A nanobody against a bacterial HNH domain

An arginine on a target loop, flanked by a serine and a phenylalanine, is the landmark of this site on a bacterial HNH domain-containing protein. The structures and binding outcomes that follow are all computed predictions, not measurements.

The target sequence: MIPKVKRIRLKGVALKKLCEAVYDRDSGLCVNCSRFVEPGVKPHHEPLKSQGGQDRLEDMAMLCNDCHYLRHNAAEGVVIGQKVKAYLSTKYDHQE

The starting nanobody, numbered sequentially like the target: EVQLQESGGGLVQAGGSLRLSCAASGRTISTYNMGWFRQAPGKEREFVAEIMWDGGSTYYADSVKGRFTISRDNAKNTVYLQMNSLKPEDTAVYYCAAWQEGIPDLIYWGQGTQVTVSS

Predicted structure:
Amino acid sequence: MIPKVKRIRLKGVALKKLCEAVYDRDSGLCVNCSRFVEPGVKPHHEPLKSQGGQDRLEDMAMLCNDCHYLRHNAAEGVVIGQKVKAYLSTKYDHQE
Amino acid sequence: EVQLQESGGGLVQAGGSLRLSCAASGRTISTYNMGWFRQAPGKEREFVAEIMWDGGSTYYADSVKGRFTISRDNAKNTVYLQMNSLKPEDTAVYYCAAWQEGIPDLIYWGQGTQVTVSS
């Protein structure tokens, strides 16, 4: 019997483990600019959480604070989001 | 396919200086971001400094800003860390690292060089 799957939002220990897994997958480097990202910085969601991004590896990637700011606040942010989505597609999405 | 070898570590008194070198082979580093990390016994590896391939922009951990300078010489396929005003808390094994734009899940590491700062 397959247990039910929860796909909404994580918190506590489960969220901490997910964030660590994202950090380790991305080698602690910003997916956009390749700068080192300090441990403890929360991963970026792509698509954005307001657009359906979920707490899971395939929707999350490390961005440094500067690139995360630009993703939300500048026209260049569209390109940053596209780059993150392309990167994640190479890891999880066989349709691309 | 990039091999990195650090050198220049050693024992130095607090307040002193050391210059670390990281020689690369296998591939030219001109398209690689380069960095220095360090690990003290019983602690996790921490970021020290990085220098970006495409414009030479440099970034430093707060604990070393103003004291350490990272630089690169692409002609010698080498990256440097000038460490001034050394403190006992700078004691660690220092590692050189290299990575390319767009491949964040692949970092090449050197073997490390020991830096010991005596009080």

That arginine is the target's R35. The binder's CDR2 meets it with M52, Y59 and a salt bridge from E50, while framework residues F37 and F47 pack against the target's F36. From CDR3, W99 lies against target L29 and hydrogen-bonds to the S34 backbone, P104 and I107 cover the stretch around S27, and E101 and D105 pair with the target's K83 and K91. Each round modifies the parent sequence, the best design up to that point.

Round 1, N33L with E101I, yields a binder predicted to grip the target far less firmly than the parent sequence. N33 in CDR1 only grazes target S34, whereas E101 supplies the salt bridge to K83. Isoleucine cannot keep that pairing, but the variant has no reliable pose, and neither substitution can be singled out.

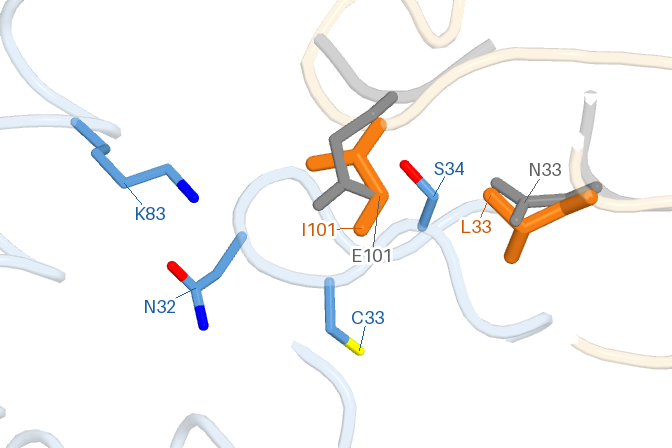
E101I and N33L near target N32, C33, S34 and K83, with old side chains gray, new ones orange and target residues blue. Here and below, any dashes link polar atoms that lie close in one sampled model; the text counts only contacts that most of the models share.

In round 2, Y59R, W99F and I107V together greatly reduce predicted affinity. Y59R puts a positive charge where tyrosine lay against target R35. Phenylalanine lacks the indole NH that could serve W99's bond to S34, and valine offers less surface to S27 and L29. Any of these could matter, since the complex does not settle convincingly.

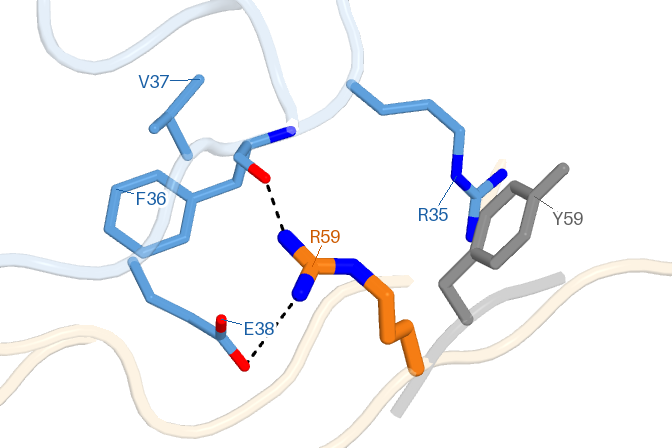
Y59R beside target R35, F36, V37 and E38.

Round 3 brings us to L106K, which helps predicted binding and enters the parent sequence. This CDR3 leucine only brushes target S27, and the lysine makes no lasting contact, so a charged side chain may simply suit an exposed position. Nearby, binder I103 takes over from P104 against target Y87, while P104's bond to S27 and the E101 salt bridge disappear. These contacts do not readily explain the gain.

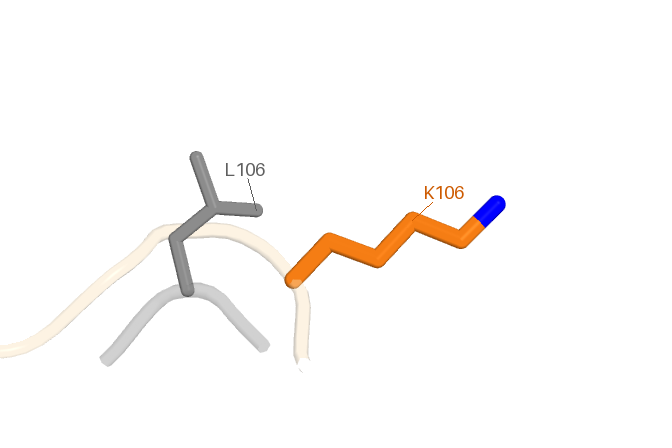
L106K, with no target residue close enough to draw.

With G102I in round 4, predicted binding suffers badly. The glycine's backbone hydrogen-bonds to target S34, and isoleucine keeps no stable contact. My inference is that this part of CDR3 needs a backbone shape or close approach that a bulky side chain prevents.

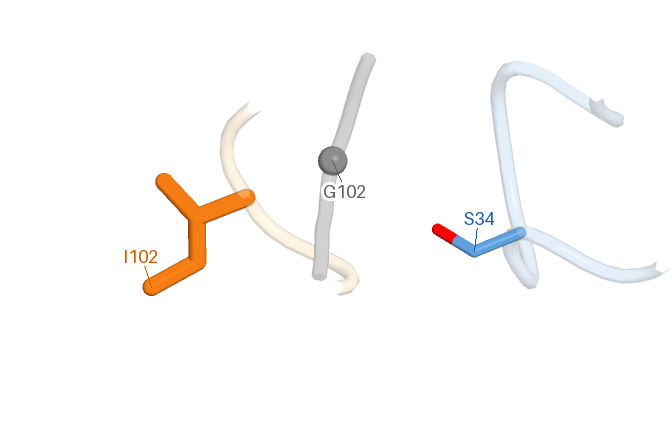
G102I beside target S34.

Round 5, Y59A, gives a binder expected to hold the target much more weakly. The tyrosine packs against target R35, which alanine scarcely reaches. Binder S57 picks up a hydrogen bond to the arginine, but in this setting that apparently does not make up for the ring.

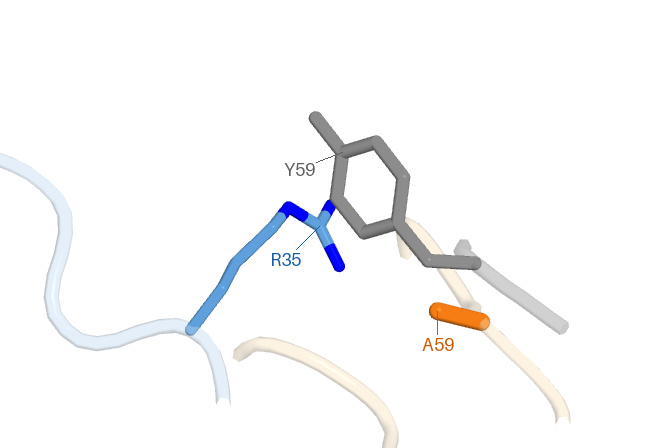
Y59A beside target R35.

For round 6, the combination of G102L, I103V and I107Q sharply lowers modelled affinity. Leucine at 102 loses the S34 bond, as isoleucine did. The shorter V103 gives up I103's packing on target D26, L29, V31 and Y87, and binder P104 leaves L29. Q107 replaces a light touch with a hydrogen bond to the S27 backbone, but CDR3 as a whole has let go of much of its nonpolar surface.

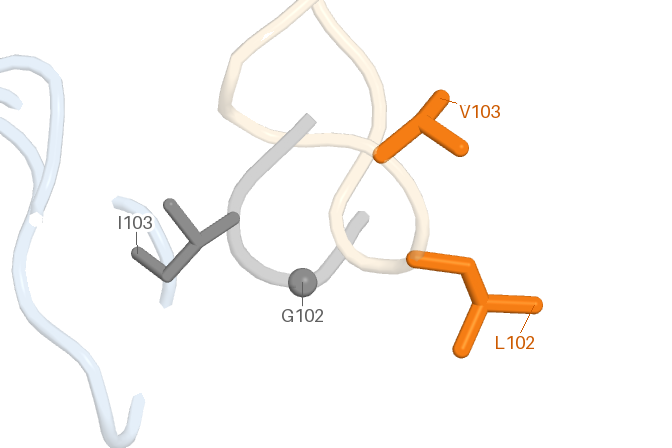
I103V and G102L, with the old binder laid onto the new pose and no target residue close enough to draw.

Consider round 7, with S57T, Y59G and E101D. The set helps predicted binding and is carried forward. The shorter D101 hydrogen-bonds to target S34, which glutamate only grazed. T57, newly within reach, and G59 both just brush R35, but the pose shifts and the backbone of binder T58 now bonds to that arginine. P104 gains packing on D26 and recovers its S27 bond, while I103 leaves Y87. So the tyrosine is dispensable in this arrangement, although no single substitution can take the credit.

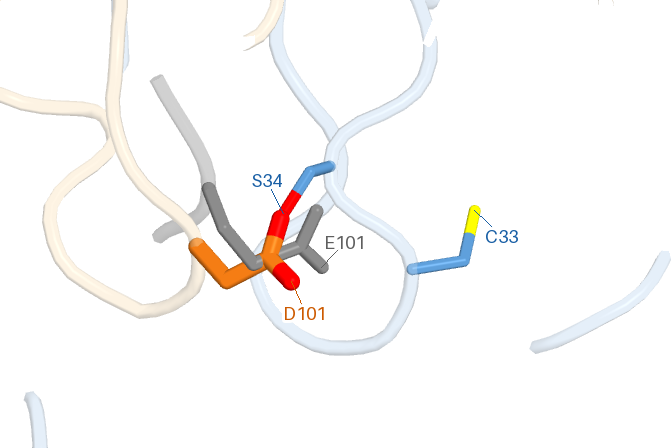
E101D beside target C33 and S34.

As for I107P in round 8, predicted binding falls steeply. Proline packs on target S27 just as isoleucine does, but binder P104 loses its hold on D26, L29 and V31. Proline restricts the backbone, so the effect may travel along the loop and depend on the neighbouring residues.

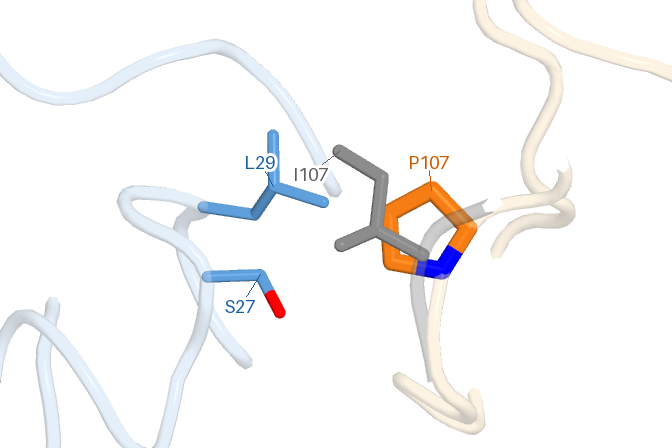
I107P near target S27 and L29.

Round 9 pairs G59D with P104R and produces a binder predicted to grip far more loosely. Aspartate might seem a natural partner for target R35, which G59 hardly meets. However, the other substitution removes a proline that nestles among D26, L29, V31 and Y87 and bonds through its backbone to S27. No dependable pose emerges to show what either new residue does.

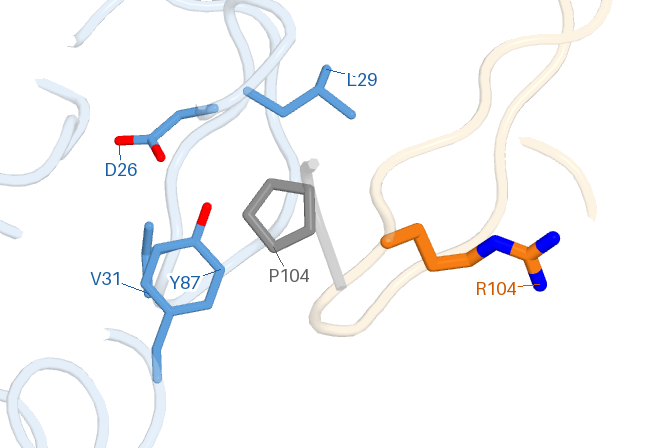
P104R among target D26, L29, V31 and Y87.

In round 10, P104R alone is a strongly affinity-reducing change in the prediction. The arginine holds none of the proline's contacts, and binder D105 loses its packing on target Y87 and K91, though I107 gains L29. A compact ring probably fits this largely nonpolar patch much better than a long, charged chain. This substitution could account for round 9 by itself, leaving G59D unjudged.

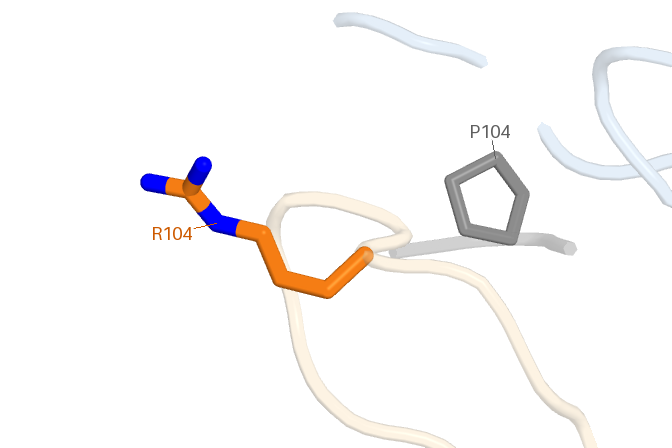
P104R, with the old binder laid onto the new pose and no target residue close enough to draw.

Take W99V in round 11. It severely hurts predicted binding. Tryptophan both packs on target L29 and bonds to the S34 backbone, and with valine the binder finds no trustworthy placement. A small aliphatic side chain presumably can neither span that gap nor donate a hydrogen bond.

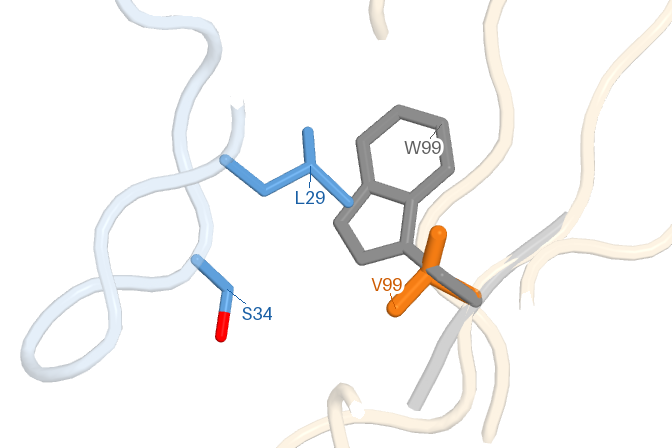
W99V near target L29 and S34, with the variant laid onto the earlier design's pose.

On N33I, D101T and D105S in round 12, predicted binding drops a long way. I33 packs on target S34 more fully than asparagine, and binder G102 bonds to that serine again, but T101 loses the aspartate's hydrogen bond and M52 slips off it. S105 trades the K91 salt bridge and its packing on Y87 and K91 for a backbone bond to S27, a residue that binder P104 no longer bonds and I107 no longer packs against. The new contacts seem poor compensation for the two carboxylates.

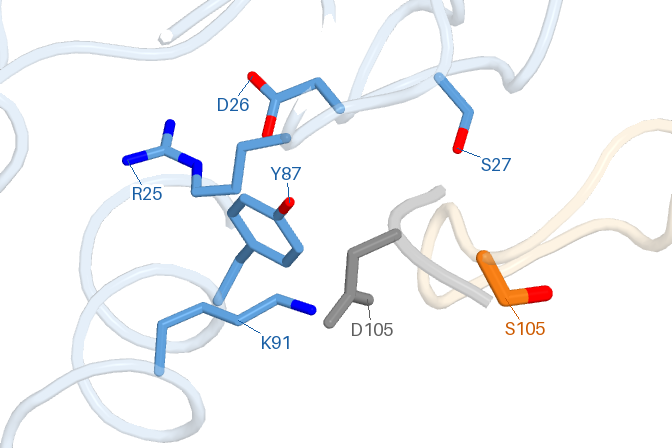
D105S near target R25, D26, S27, Y87 and K91.

Round 13, E50T with W99T, makes a binder whose computed grip is far weaker. Threonine cannot reproduce E50's salt bridge to target R35, and the binder adopts a different pose. T50 now packs on Y23, F36 and P39, while T99 abandons L29 and S34 to pack on R35 and F36 and bond to the F36 backbone. The two original residues may together fix the binder's register along this loop.

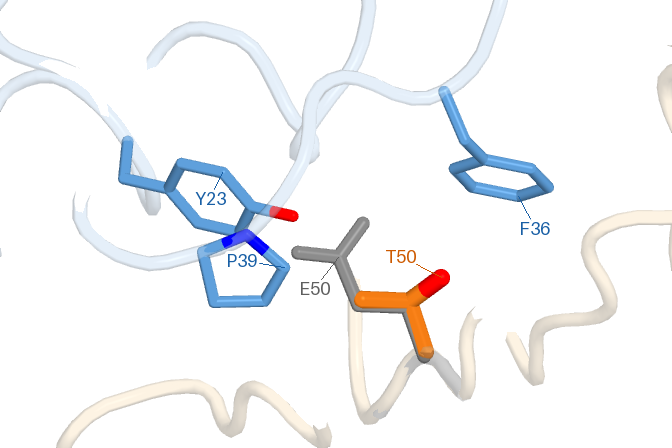
E50T near target Y23, F36 and P39, with the old binder laid onto the new pose.

In round 14, I103R with I107P enhances predicted affinity, and both join the parent sequence. Neither isoleucine nor arginine at 103 holds a steady target contact, and P107 keeps the packing on S27. Because I107P alone did badly on the same parent, I103R makes the difference between those two variants, though it is untested by itself. The contacts do not say why; perhaps arginine suits a now exposed position and lets the loop accommodate proline.

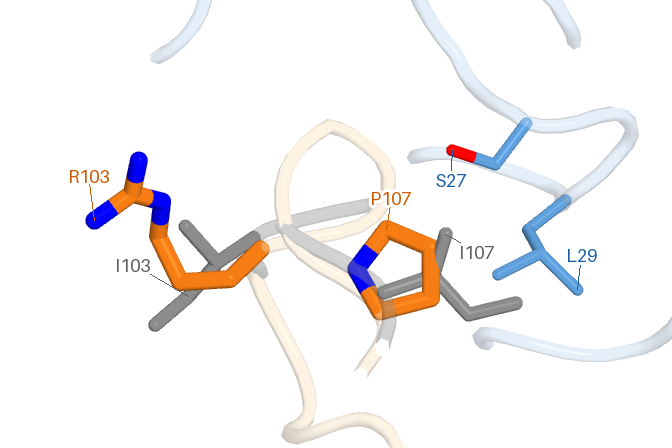
I107P and I103R, shown with target S27 and L29.

Round 15 turns to N33T, W99L and D105L, which together do great harm to predicted binding. N33 is only a marginal neighbour of target S34, but the leucine side chains can replace neither W99's bond to S34 nor D105's salt bridge to K91. There is no credible pose, so the blame cannot be divided.

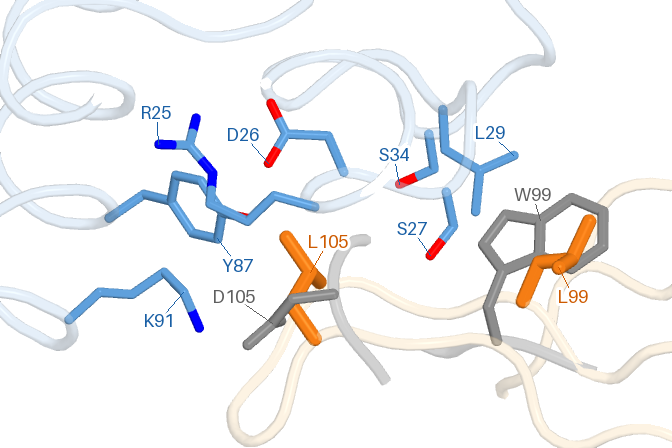
D105L and W99L near target R25, D26, S27, L29, S34, Y87 and K91, with the variant laid onto the earlier design's pose.

With D101G in round 16, modelled binding weakens markedly. Glycine merely grazes target S34 where aspartate hydrogen-bonds, and the bond from binder T58 to R35 goes too. This suggests that the aspartate steadies the pose beyond its own contact.

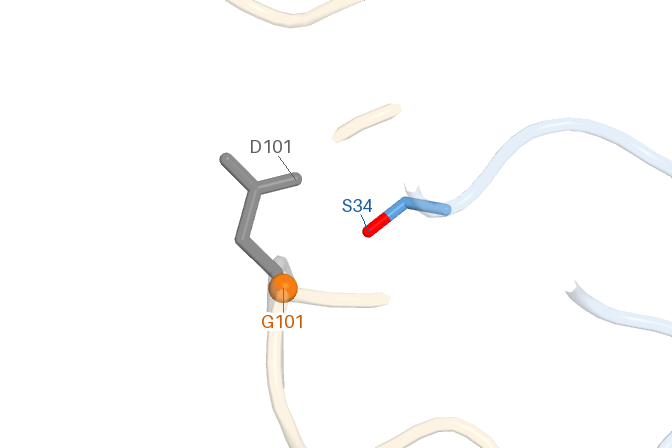
D101G beside target S34.

The best design is that of round 14, carrying S57T, Y59G, E101D, I103R, L106K and I107P. It is predicted to bind far better than the start, with a confidently modelled interface.

Its sequence: EVQLQESGGGLVQAGGSLRLSCAASGRTISTYNMGWFRQAPGKEREFVAEIMWDGGTTGYADSVKGRFTISRDNAKNTVYLQMNSLKPEDTAVYYCAAWQDGRPDKPYWGQGTQVTVSS

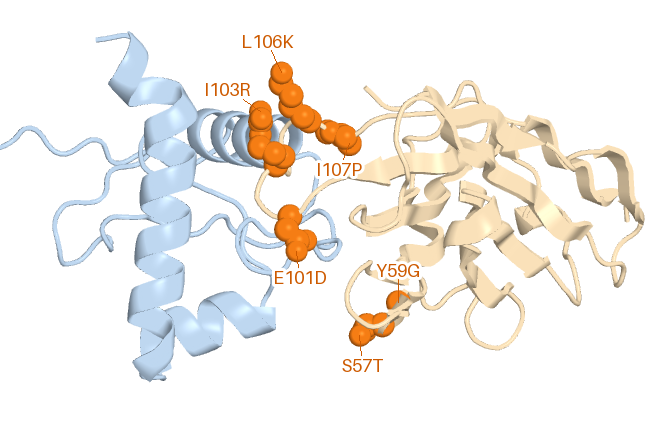
The final complex, with the target pale blue, the binder pale orange and side chains that differ from the start as orange spheres.

The predictions favor a binder that surrounds the target's S34 to F36 stretch. R35 takes an acid at binder position 50, packing from M52 and a backbone bond from T58, while F36 rests against the aromatic F37 and F47, which were never varied. S34 is best served by a short acid at 101 and tryptophan at 99, which also covers L29. Further along, the target favors a compact proline at 104 against D26, L29, V31 and Y87, and an acid at 105 opposite K91. Positive charges are accommodated at 103 and 106, where they make no steady contact. The predictions argue against shrinking W99, adding bulk at G102, placing arginine at 104 or removing the acids at 50, 101 and 105, though E50 and D105 were changed only alongside other residues. Glycine at 59 and proline at 107 are favored only with their accompanying substitutions, so they should be judged in that company.